Designing an antibody Fv against holo-[acyl-carrier-protein] synthase

Let us begin with an arginine. It sits on a helix of our target, holo-[acyl-carrier-protein] synthase, offering both a positive charge and a long stem to pack against. Around it lie phenylalanines, a strand with acidic side chains and a glycine-rich loop. Our binder is an antibody Fv, and every structure and change in binding we discuss is computed, not measured.

Here is the target: MITGIGIDITELDRVEKHVDDDVFIRRVLTPEERECFSSLSRKRKVEFLAGRFSAKEAYAKARGTGIGADVSFQDVTVLNDPEGRPFLKKTDIQNERVHLSITHTDRSAAAFCVIESLSC

And here is the starting Fv: VH: EVQLVQSGAEVKKPGSSVKVSCKASGGSDGLYTISWVRQAPGQGLEWMGVIIIFLGRANYAQKFQGRVTITADESTSTAYMELSSLRSEDTAVYYCARRDLEEPYFDSWGQGTLVTVSS VL: NFMLTQPHSVSESPGKTVTISCTRSSGSIGKNYVQWYQQRPGSAPTTVIYENTKRPSGVPDRFSGSIDSSSNSASLTISGLKTEDEADYYCQSYVYDSYPLVFGGGTKLTVL

The predicted pose of the binder on its target:
């Protein structure tokens, strides 16, 4: 049973101002995400950072709380599986499955999140 | 410690517009929101809208949709609220309130800006 | 949207305990987190309770929040009342995400 849906869109030019700002990056990205981030080209860094921000916002919206309630930037890690598909990692997820999609254009990154209850 | 300083009191005629500023002092990376909340004399608090600073993305209460515009200048750490087509009922103290994106509550409030709408 | 209803005023003596109620008109009070704000005369509001029961740093532990699903309400309890606690108190919750915000009508606390 679907228990929540969230979507978020982030403009790349807003994020580009911060792509070399270590304080900003450490607030938004977890250590595992920063490992992936550090090896990217500048264009890919902007897309990655905007995509992860949008993914975390979409997830928080699907939970019904937004970032800062039960969801923090550092509590949520977004990685890619071997086929390149994004997935969300959070230690306190129980009896739920989180579905995540991330895309971008030359100007925006977008993320869509669906939360599914496994108990019913 | 973040301090929010708002622009000074204004007296306006009906039908005009007002633009109130809210400057955040202290360390700021744009990863916070500014909400605008007003309080008419002797009345309660009323939420008007919010902006995420580094995104410049605003959302408005339905009551104010079409009359309010909330903007931000990240380089000066300043948010603005503009309310158009003013009526006498818009006489109120207008507060800005800051929420860090990782905190679930307002951690700082501006001192308030009195806007008086009279002919 | 829903409304949050508070008593217009409450009063109590220094050293005693007061409870301010906040009743939600539709939907469950437990569906969305409740915050509480204190506003002293002539001042901006400040947060005293967030996420139903939690206190920001610097707020004394004599301030507490609770949720009662049977009455569909939240409560702010202030024990060991001091004259400095005389203020208006507002509850606040959310309709959907982290916005729009809904405020209660406010409660004037008088410490006699």
């Amino acid at each position: 049973m679907i228990t929540g849906i969230g979507i978020d869109i982030t403009e790349l030019d807003r994020v580009e101002k911060h792509v070399d700002d270590d304080v900003f990056i450490r607030r938004v990205l977890t250590p595992e995400e920063r490992e992936c981030f550090s090896s990217l080209s500048r264009k890919r860094k902007v897309e990655f950072l905007a995509g992860r921000f949008s993914a975390k916002e979409a997830y928080a919206k699907a939970r019904g709380t937004g970032i800062g309630a039960d969801v923090s930037f550092q509590d949520v890690t977004v990685l890619n599986d071997p086929e390149g598909r994004p997935f969300l990692k959070k230690t306190d997820i129980q009896n739920e499955r989180v579905h995540l999609s991330i895309t971008h254009t030359d100007r925006s990154a977008a993320a869509f999140c669906v939360i599914e209850s496994l108990s019913c | 410690e973040v301090q929010l300083v708002q622009s000074g009191a204004e007296v306006k005629k009906p039908g005009s517009s007002v633009k109130v500023s809210c400057k955040a002092s202290g360390g700021s990376d744009g990863l916070y929101t500014i909400s605008w909340v007003r309080q008419a004399p002797g009345q309660g608090l009323e939420w008007m809208g919010v902006i995420i600073i580094f995104l410049g993305r605003a959302n408005y209460a339905q009551k104010f949709q079409g009359r309010v515009t909330i903007t931000a200048d990240e380089s000066t750490s300043t948010a603005y609220m503009e309310l158009s087509s003013l009526r006498s009922e818009d006489t109120a103290v207008y507060y800005c309130a800051r929420r860090d994106l990782e905190e679930p509550y307002f951690d700082s409030w501006g001192q308030g800006t009195l806007v008086t709408v009279s002919s | 949207n829903f409304m949050l209803t508070q008593p217009h005023s409450v009063s109590e003596s220094p050293g005693k305990t007061v409870t301010i109620s906040c009743t939600r008109s539709s939907g469950s009070i437990g569906k969305n987190y409740v915050q509480w704000y204190q506003q002293r005369p002539g001042s901006a509001p400040t947060t005293v309770i967030y996420e139903n029961t939690k206190r920001p740093s610097g707020v004394p532990d004599r301030f507490s929040g609770s949720i009662d699903s049977s009455s569909n309400s939240a409560s702010l309890t202030i024990s060991g009342l001091k004259t400095e606690d005389e203020a208006d108190y507002y509850c606040q919750s959310y309709v959907y995400d982290s916005y729009p915000l809904v405020f209660g009508g406010g409660t004037k606390l008088t410490v006699l």

Antibody residues carry H: for the heavy chain or L: for the light chain, while target residues have no prefix. Numbering runs sequentially along each chain.

Our arginine is Arg27, and at the start it pairs with H:Asp29 and H:Asp100. Hydrophobic residues from the heavy-chain loops cover Phe24, Phe53 and Phe73. Each design modifies the best one so far, the incumbent. Try guessing the outcomes as we go.

1. We start with H:Asp100Asn + H:Pro104Thr + L:Tyr33His. In CDR-H3, the aspartate forms a salt bridge with Arg27 and the proline rests on Gly68 and Ala69, while the CDR-L1 tyrosine lies against Ala69 and Asp70. Predicted binding is weaker, so we keep the starting Fv. No reliable pose emerges. Losing the charge facing Arg27 is a plausible cause, but we cannot separate the three changes.

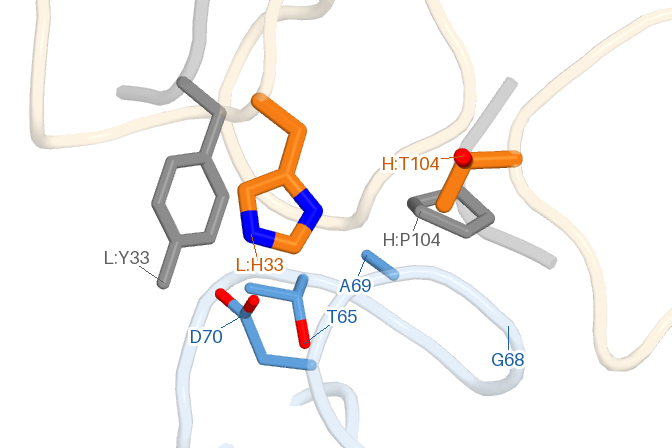
L:Tyr33His and H:Pro104Thr near Thr65, Gly68, Ala69 and Asp70, with old side chains gray, new ones orange and target residues blue. Dashes in these pictures mark polar contacts in a single prediction; some don't hold up in repeat predictions, and the text doesn't count them.

2. Now take H:Pro104Ser alone, replacing the ring that rests on Gly68 and Ala69. The change is predicted to be beneficial, and this design becomes the incumbent. Serine only grazes those residues, so the contacts do not explain the gain. Perhaps CDR-H3 settles more comfortably without proline's backbone constraint.

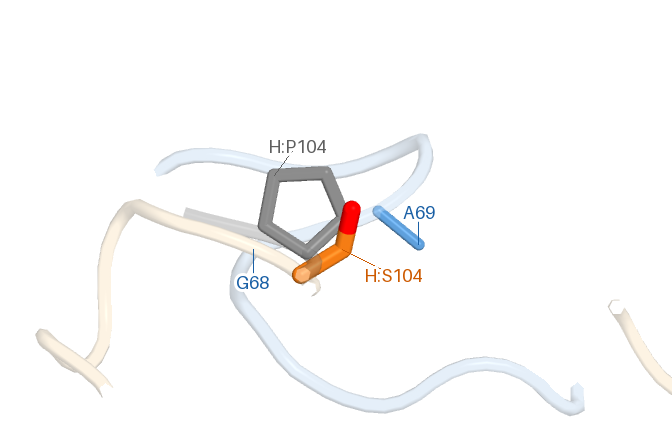
H:Pro104Ser beside Gly68 and Ala69.

3. Next comes H:Gly56Tyr + H:Arg57Gly + L:Tyr94Met. In CDR-H2, the glycine brushes Arg14, and the arginine pairs with Asp8 and hydrogen-bonds to the Ile9 backbone, though it lies near the positive Lys61. The CDR-L3 tyrosine has no lasting target contact. This design is expected to be a far weaker binder and is dropped. It cannot be placed with confidence. We might suspect the lost grip on the strand, although a bulky ring replacing glycine could also crowd the loop.

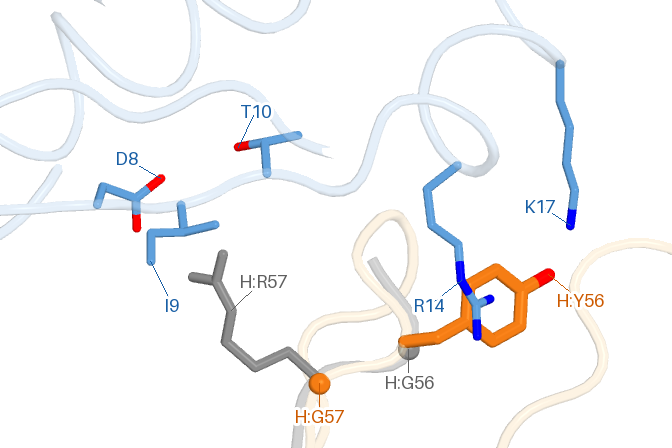
H:Arg57Gly and H:Gly56Tyr laid onto the incumbent's pose, near Asp8, Ile9, Thr10, Arg14 and Lys17.

4. Consider L:Tyr96Gly, which removes a CDR-L3 ring that just reaches Gly64. The change is predicted to be neutral, and the incumbent stays. Glycine makes no persistent contact, while elsewhere H:Glu102 gains a salt bridge to Arg27. The ring apparently contributes little.

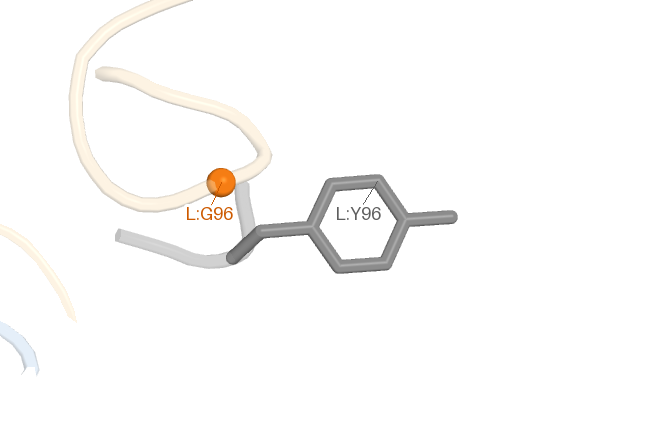
L:Tyr96Gly, with no target residue close enough to draw.

5. We turn to H:Arg57Lys + H:Asp100Tyr + H:Leu101Asp. The arginine holds Asp8 and Ile9, the aspartate pairs with Arg27, and the leucine nestles against Phe53 and Phe73. The combination is predicted to diminish binding sharply, and we set it aside. There is no trustworthy pose to inspect. Putting a carboxylate between aromatic rings is probably costly, as is giving up a salt bridge, but the set tells us little about lysine by itself.

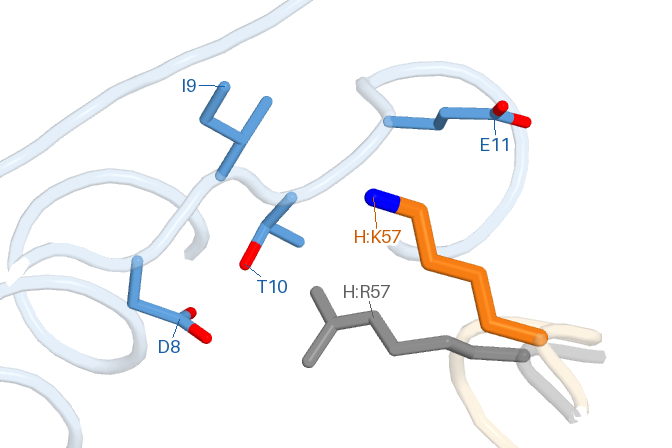
H:Arg57Lys laid onto the incumbent's pose, beside Asp8, Ile9, Thr10 and Glu11.

6. What about H:Arg57Glu + H:Asp100Asn + H:Glu102Arg? The first two changes again alter the partners of Asp8 and Arg27. The CDR-H3 glutamate touches Ser72 and Phe73 and hydrogen-bonds to the latter's backbone. Together they are predicted to be deleterious, so the incumbent holds. The Fv adopts a different pose: H:Glu57 meets Ile2, H:Asn100 has no stable partner, and H:Arg102 lies on Ile7 and Ile9 with a backbone hydrogen bond to Lys61. The altered charges likely no longer match the original site.

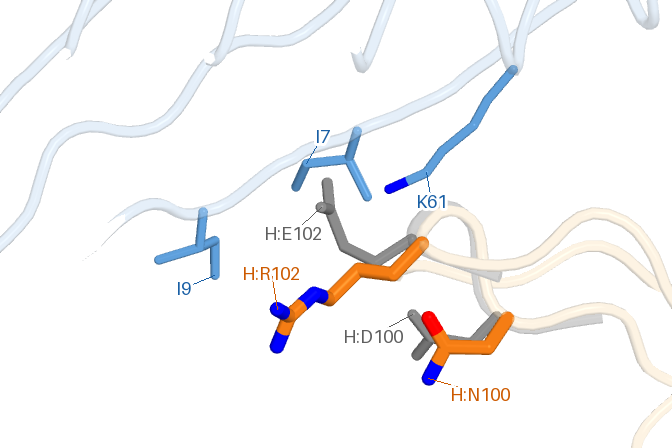
H:Glu102Arg and H:Asp100Asn with Ile7, Ile9 and Lys61, the old binder laid onto the new pose.

7. Here we have H:Ser104Pro + L:Tyr33Ser + L:Asp97Pro + L:Pro100Leu. The serine grazes Gly68 and Ala69, and the tyrosine touches Ala69 and hydrogen-bonds to Asp70. In CDR-L3, the aspartate rests on Gly64 and the proline has no regular partner. Predicted binding is about the same, and nothing is carried forward. H:Pro104 now meets Ala69 and L:Pro97 meets Lys61, while L:Ser33 and L:Leu100 stay clear. Nearby, L:Tyr96 settles on Thr65 and Gly66, and L:Tyr99 hydrogen-bonds to Glu57. Gains and losses may be cancelling.

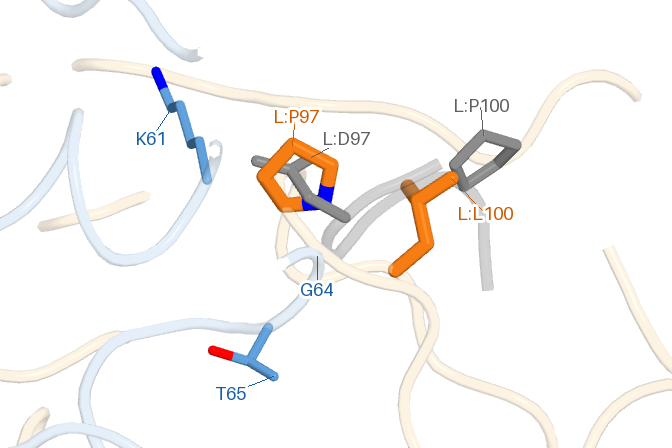
L:Asp97Pro and L:Pro100Leu near Lys61, Gly64 and Thr65.

8. Now consider H:Ala58Thr + H:Glu102Asn + L:Tyr96Gly. The CDR-H2 alanine does not engage the target, the glutamate contacts Ser72 and Phe73, and the tyrosine brushes Gly64. This design is expected to be a stronger binder and takes over as incumbent. Threonine remains out of contact, asparagine preserves the glutamate's interactions, and glycine skims Gly64 and Thr65. Hydrogen bonds appear from L:Asn32 to the Gly64 backbone and from L:Tyr99 to Glu57, suggesting a better-seated light chain. Since the glycine alone is predicted to be neutral, the gain presumably needs at least one of its companions.

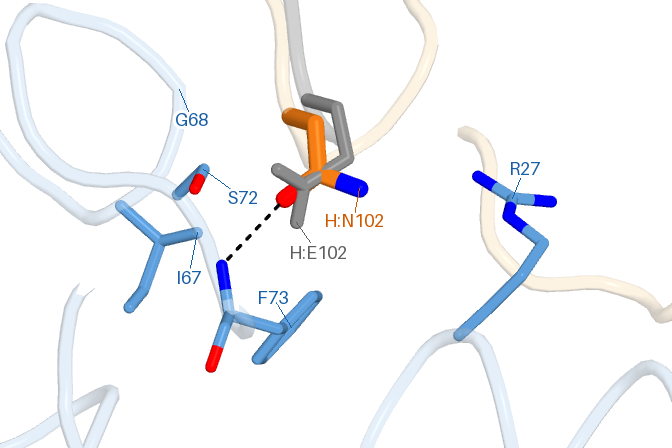
H:Glu102Asn among Arg27, Ile67, Gly68, Ser72 and Phe73.

9. Our next design is H:Ile52Leu + L:Val95Leu + L:Ser98Asp + L:Pro100Gly. Of the old residues, only the CDR-L3 serine consistently touches the target, at Gly66. The set is predicted to boost binding, and we keep all four changes. L:Asp98 forms a salt bridge with Lys61, despite approaching the negative Asp8. H:Leu52 in CDR-H2 lightly touches Phe53, L:Leu95 grazes Gly64, and L:Gly100 stays unengaged. Elsewhere, L:Lys31 reaches Gly64, H:Leu55 trades its backbone hydrogen bond to Arg14 for packing, and H:Asn102 stops packing against Ser72 and Phe73. The new charge pair is an attractive explanation, though no design isolates it.

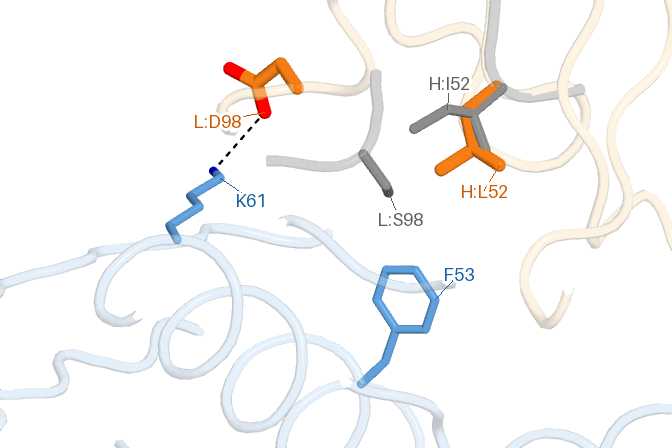
L:Ser98Asp and H:Ile52Leu with Lys61 and Phe53, the old binder laid onto the new pose.

10. We now try L:Tyr33Ser by itself, removing the ring that lies against Ala69 and Asp70. Predicted binding is stronger, giving us a new incumbent. The serine has no lasting contact, but L:Glu51 now meets Ala69, H:Ser104 hydrogen-bonds to the Ala69 backbone, and H:Leu52 sits firmly on Phe53. Trimming the ring probably lets its neighbours approach. Notice that the same change is part of the neutral design 7, where its surroundings differ.

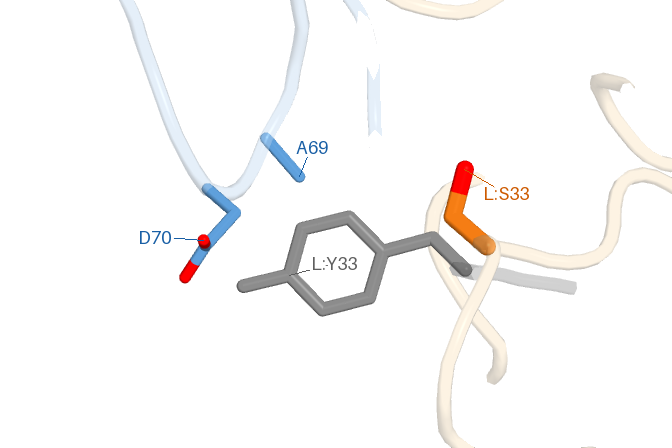
L:Tyr33Ser beside Ala69 and Asp70.

11. Take H:Asp29Tyr + H:Phe54Gln + H:Leu55Arg + L:Asn32Tyr. The CDR-H1 aspartate pairs with Arg27 and touches Phe24. In CDR-H2, the phenylalanine lies among His18, Phe24 and Phe53, and the leucine against Thr10, Arg14 and Phe53. The asparagine hydrogen-bonds to the Gly64 backbone. These changes are predicted to be strongly deleterious, and none is kept. Without a dependable pose we can only infer why: polar side chains would suit the aromatic patch poorly, and another partner of Arg27 is gone.

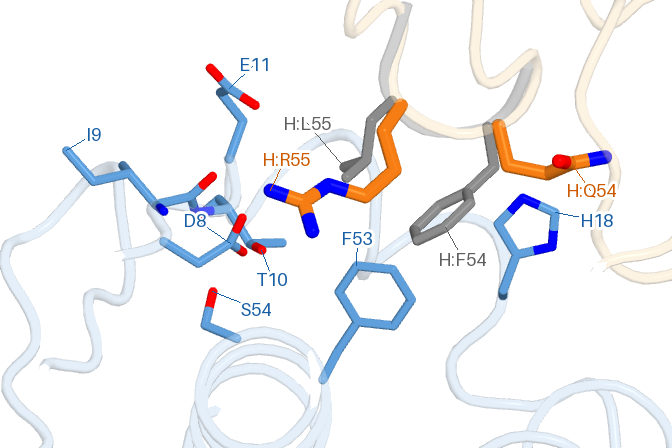
H:Leu55Arg and H:Phe54Gln laid onto the incumbent's pose, near the strand from Asp8 to Glu11, His18, Phe53 and Ser54.

12. With L:Gly96Ser, we alter a glycine whose backbone by now hydrogen-bonds to that of Gly66. The design is expected to be a weaker binder, so glycine stays. Serine rests against Gly64, and the backbone bond is missing. Tyrosine and glycine are interchangeable in design 4, before that bond exists, so glycine's flexibility may matter only once the loops fit this closely.

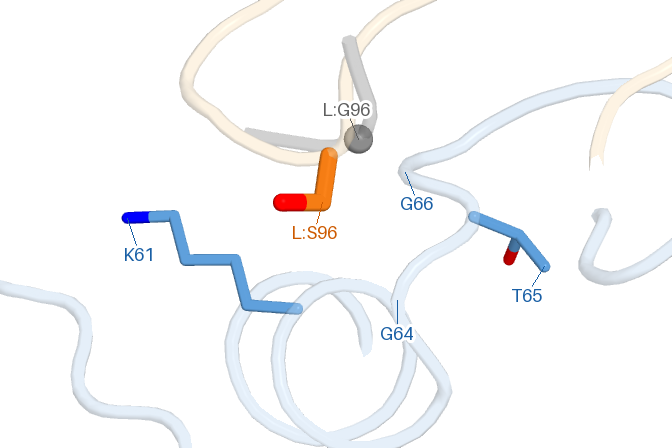
L:Gly96Ser near Lys61, Gly64, Thr65 and Gly66.

13. Back in CDR-H3, H:Ser104Ile replaces the serine that hydrogen-bonds to the Ala69 backbone. Predicted binding is essentially unchanged, and we retain serine. Isoleucine lies against Gly68 and Ala69, apparently exchanging a hydrogen bond for packing of similar value. That fits the idea that the gain in design 2 comes from removing proline.

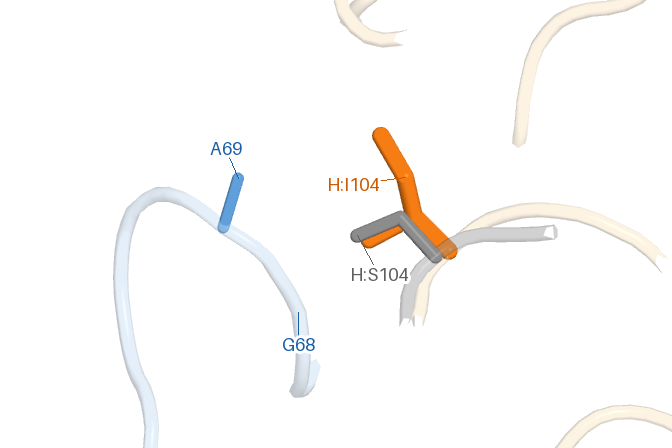
H:Ser104Ile beside Gly68 and Ala69.

14. Consider L:Tyr99Lys, where the CDR-L3 tyrosine hydrogen-bonds to Glu57 and lies against both Glu57 and Ile67. The change is predicted to diminish binding, and the incumbent stands. Lysine makes a salt bridge with Glu57 but loses the ring's packing. The heavy chain gains contacts with Phe53, Phe73 and Ala69, yet H:Leu52 leaves Phe53, H:Leu55 leaves Thr10, and H:Arg99 loses its hydrogen bond to the Ile67 backbone. A charge pair seemingly cannot replace a ring that both packs and hydrogen-bonds.

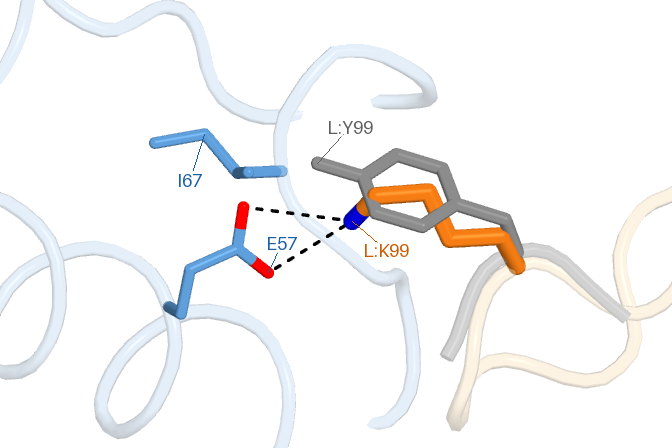
L:Tyr99Lys beside Glu57 and Ile67.

The best overall is therefore design 10, which has a confidently modelled interface and is expected to be a far stronger binder than the start. It carries H:Ile52Leu + H:Ala58Thr + H:Glu102Asn + H:Pro104Ser + L:Tyr33Ser + L:Val95Leu + L:Tyr96Gly + L:Ser98Asp + L:Pro100Gly.

Here is its sequence: VH: EVQLVQSGAEVKKPGSSVKVSCKASGGSDGLYTISWVRQAPGQGLEWMGVILIFLGRTNYAQKFQGRVTITADESTSTAYMELSSLRSEDTAVYYCARRDLNESYFDSWGQGTLVTVSS VL: NFMLTQPHSVSESPGKTVTISCTRSSGSIGKNSVQWYQQRPGSAPTTVIYENTKRPSGVPDRFSGSIDSSSNSASLTISGLKTEDEADYYCQSYLGDDYGLVFGGGTKLTVL

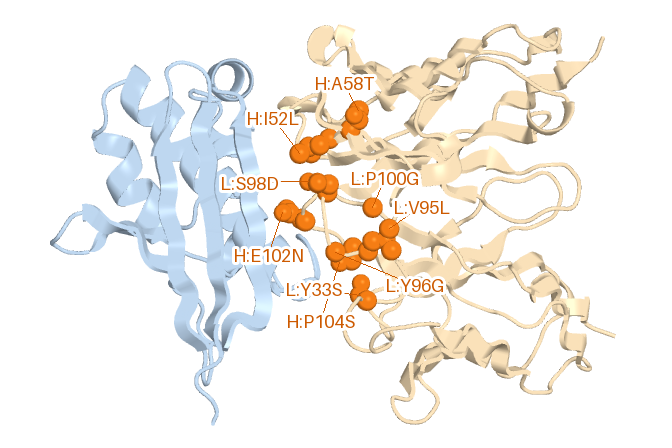
The whole final complex, with the target pale blue, the binder pale orange and side chains that differ from the start as orange spheres.

So what does this target want? The predictions favor hydrophobic cover for its phenylalanines, supplied by H:Leu31, H:Leu52, H:Phe54, H:Leu55 and H:Leu101. Around that core they favor matched charges: H:Asp29 and H:Asp100 for Arg27, H:Arg57 for Asp8, and L:Asp98 for Lys61. This advice rests on modelled contacts and combined changes, so each residue's share is uncertain.

Single changes speak more directly along the glycine-rich loop. There the predictions favor a small residue like L:Ser33, the bare backbone of L:Gly96, the aromatic ring of L:Tyr99, and serine or isoleucine at H:104. They argue against proline at that position, against polar replacements in the hydrophobic core, and against stripping away the charges that face Asp8 and the residue we began with, Arg27.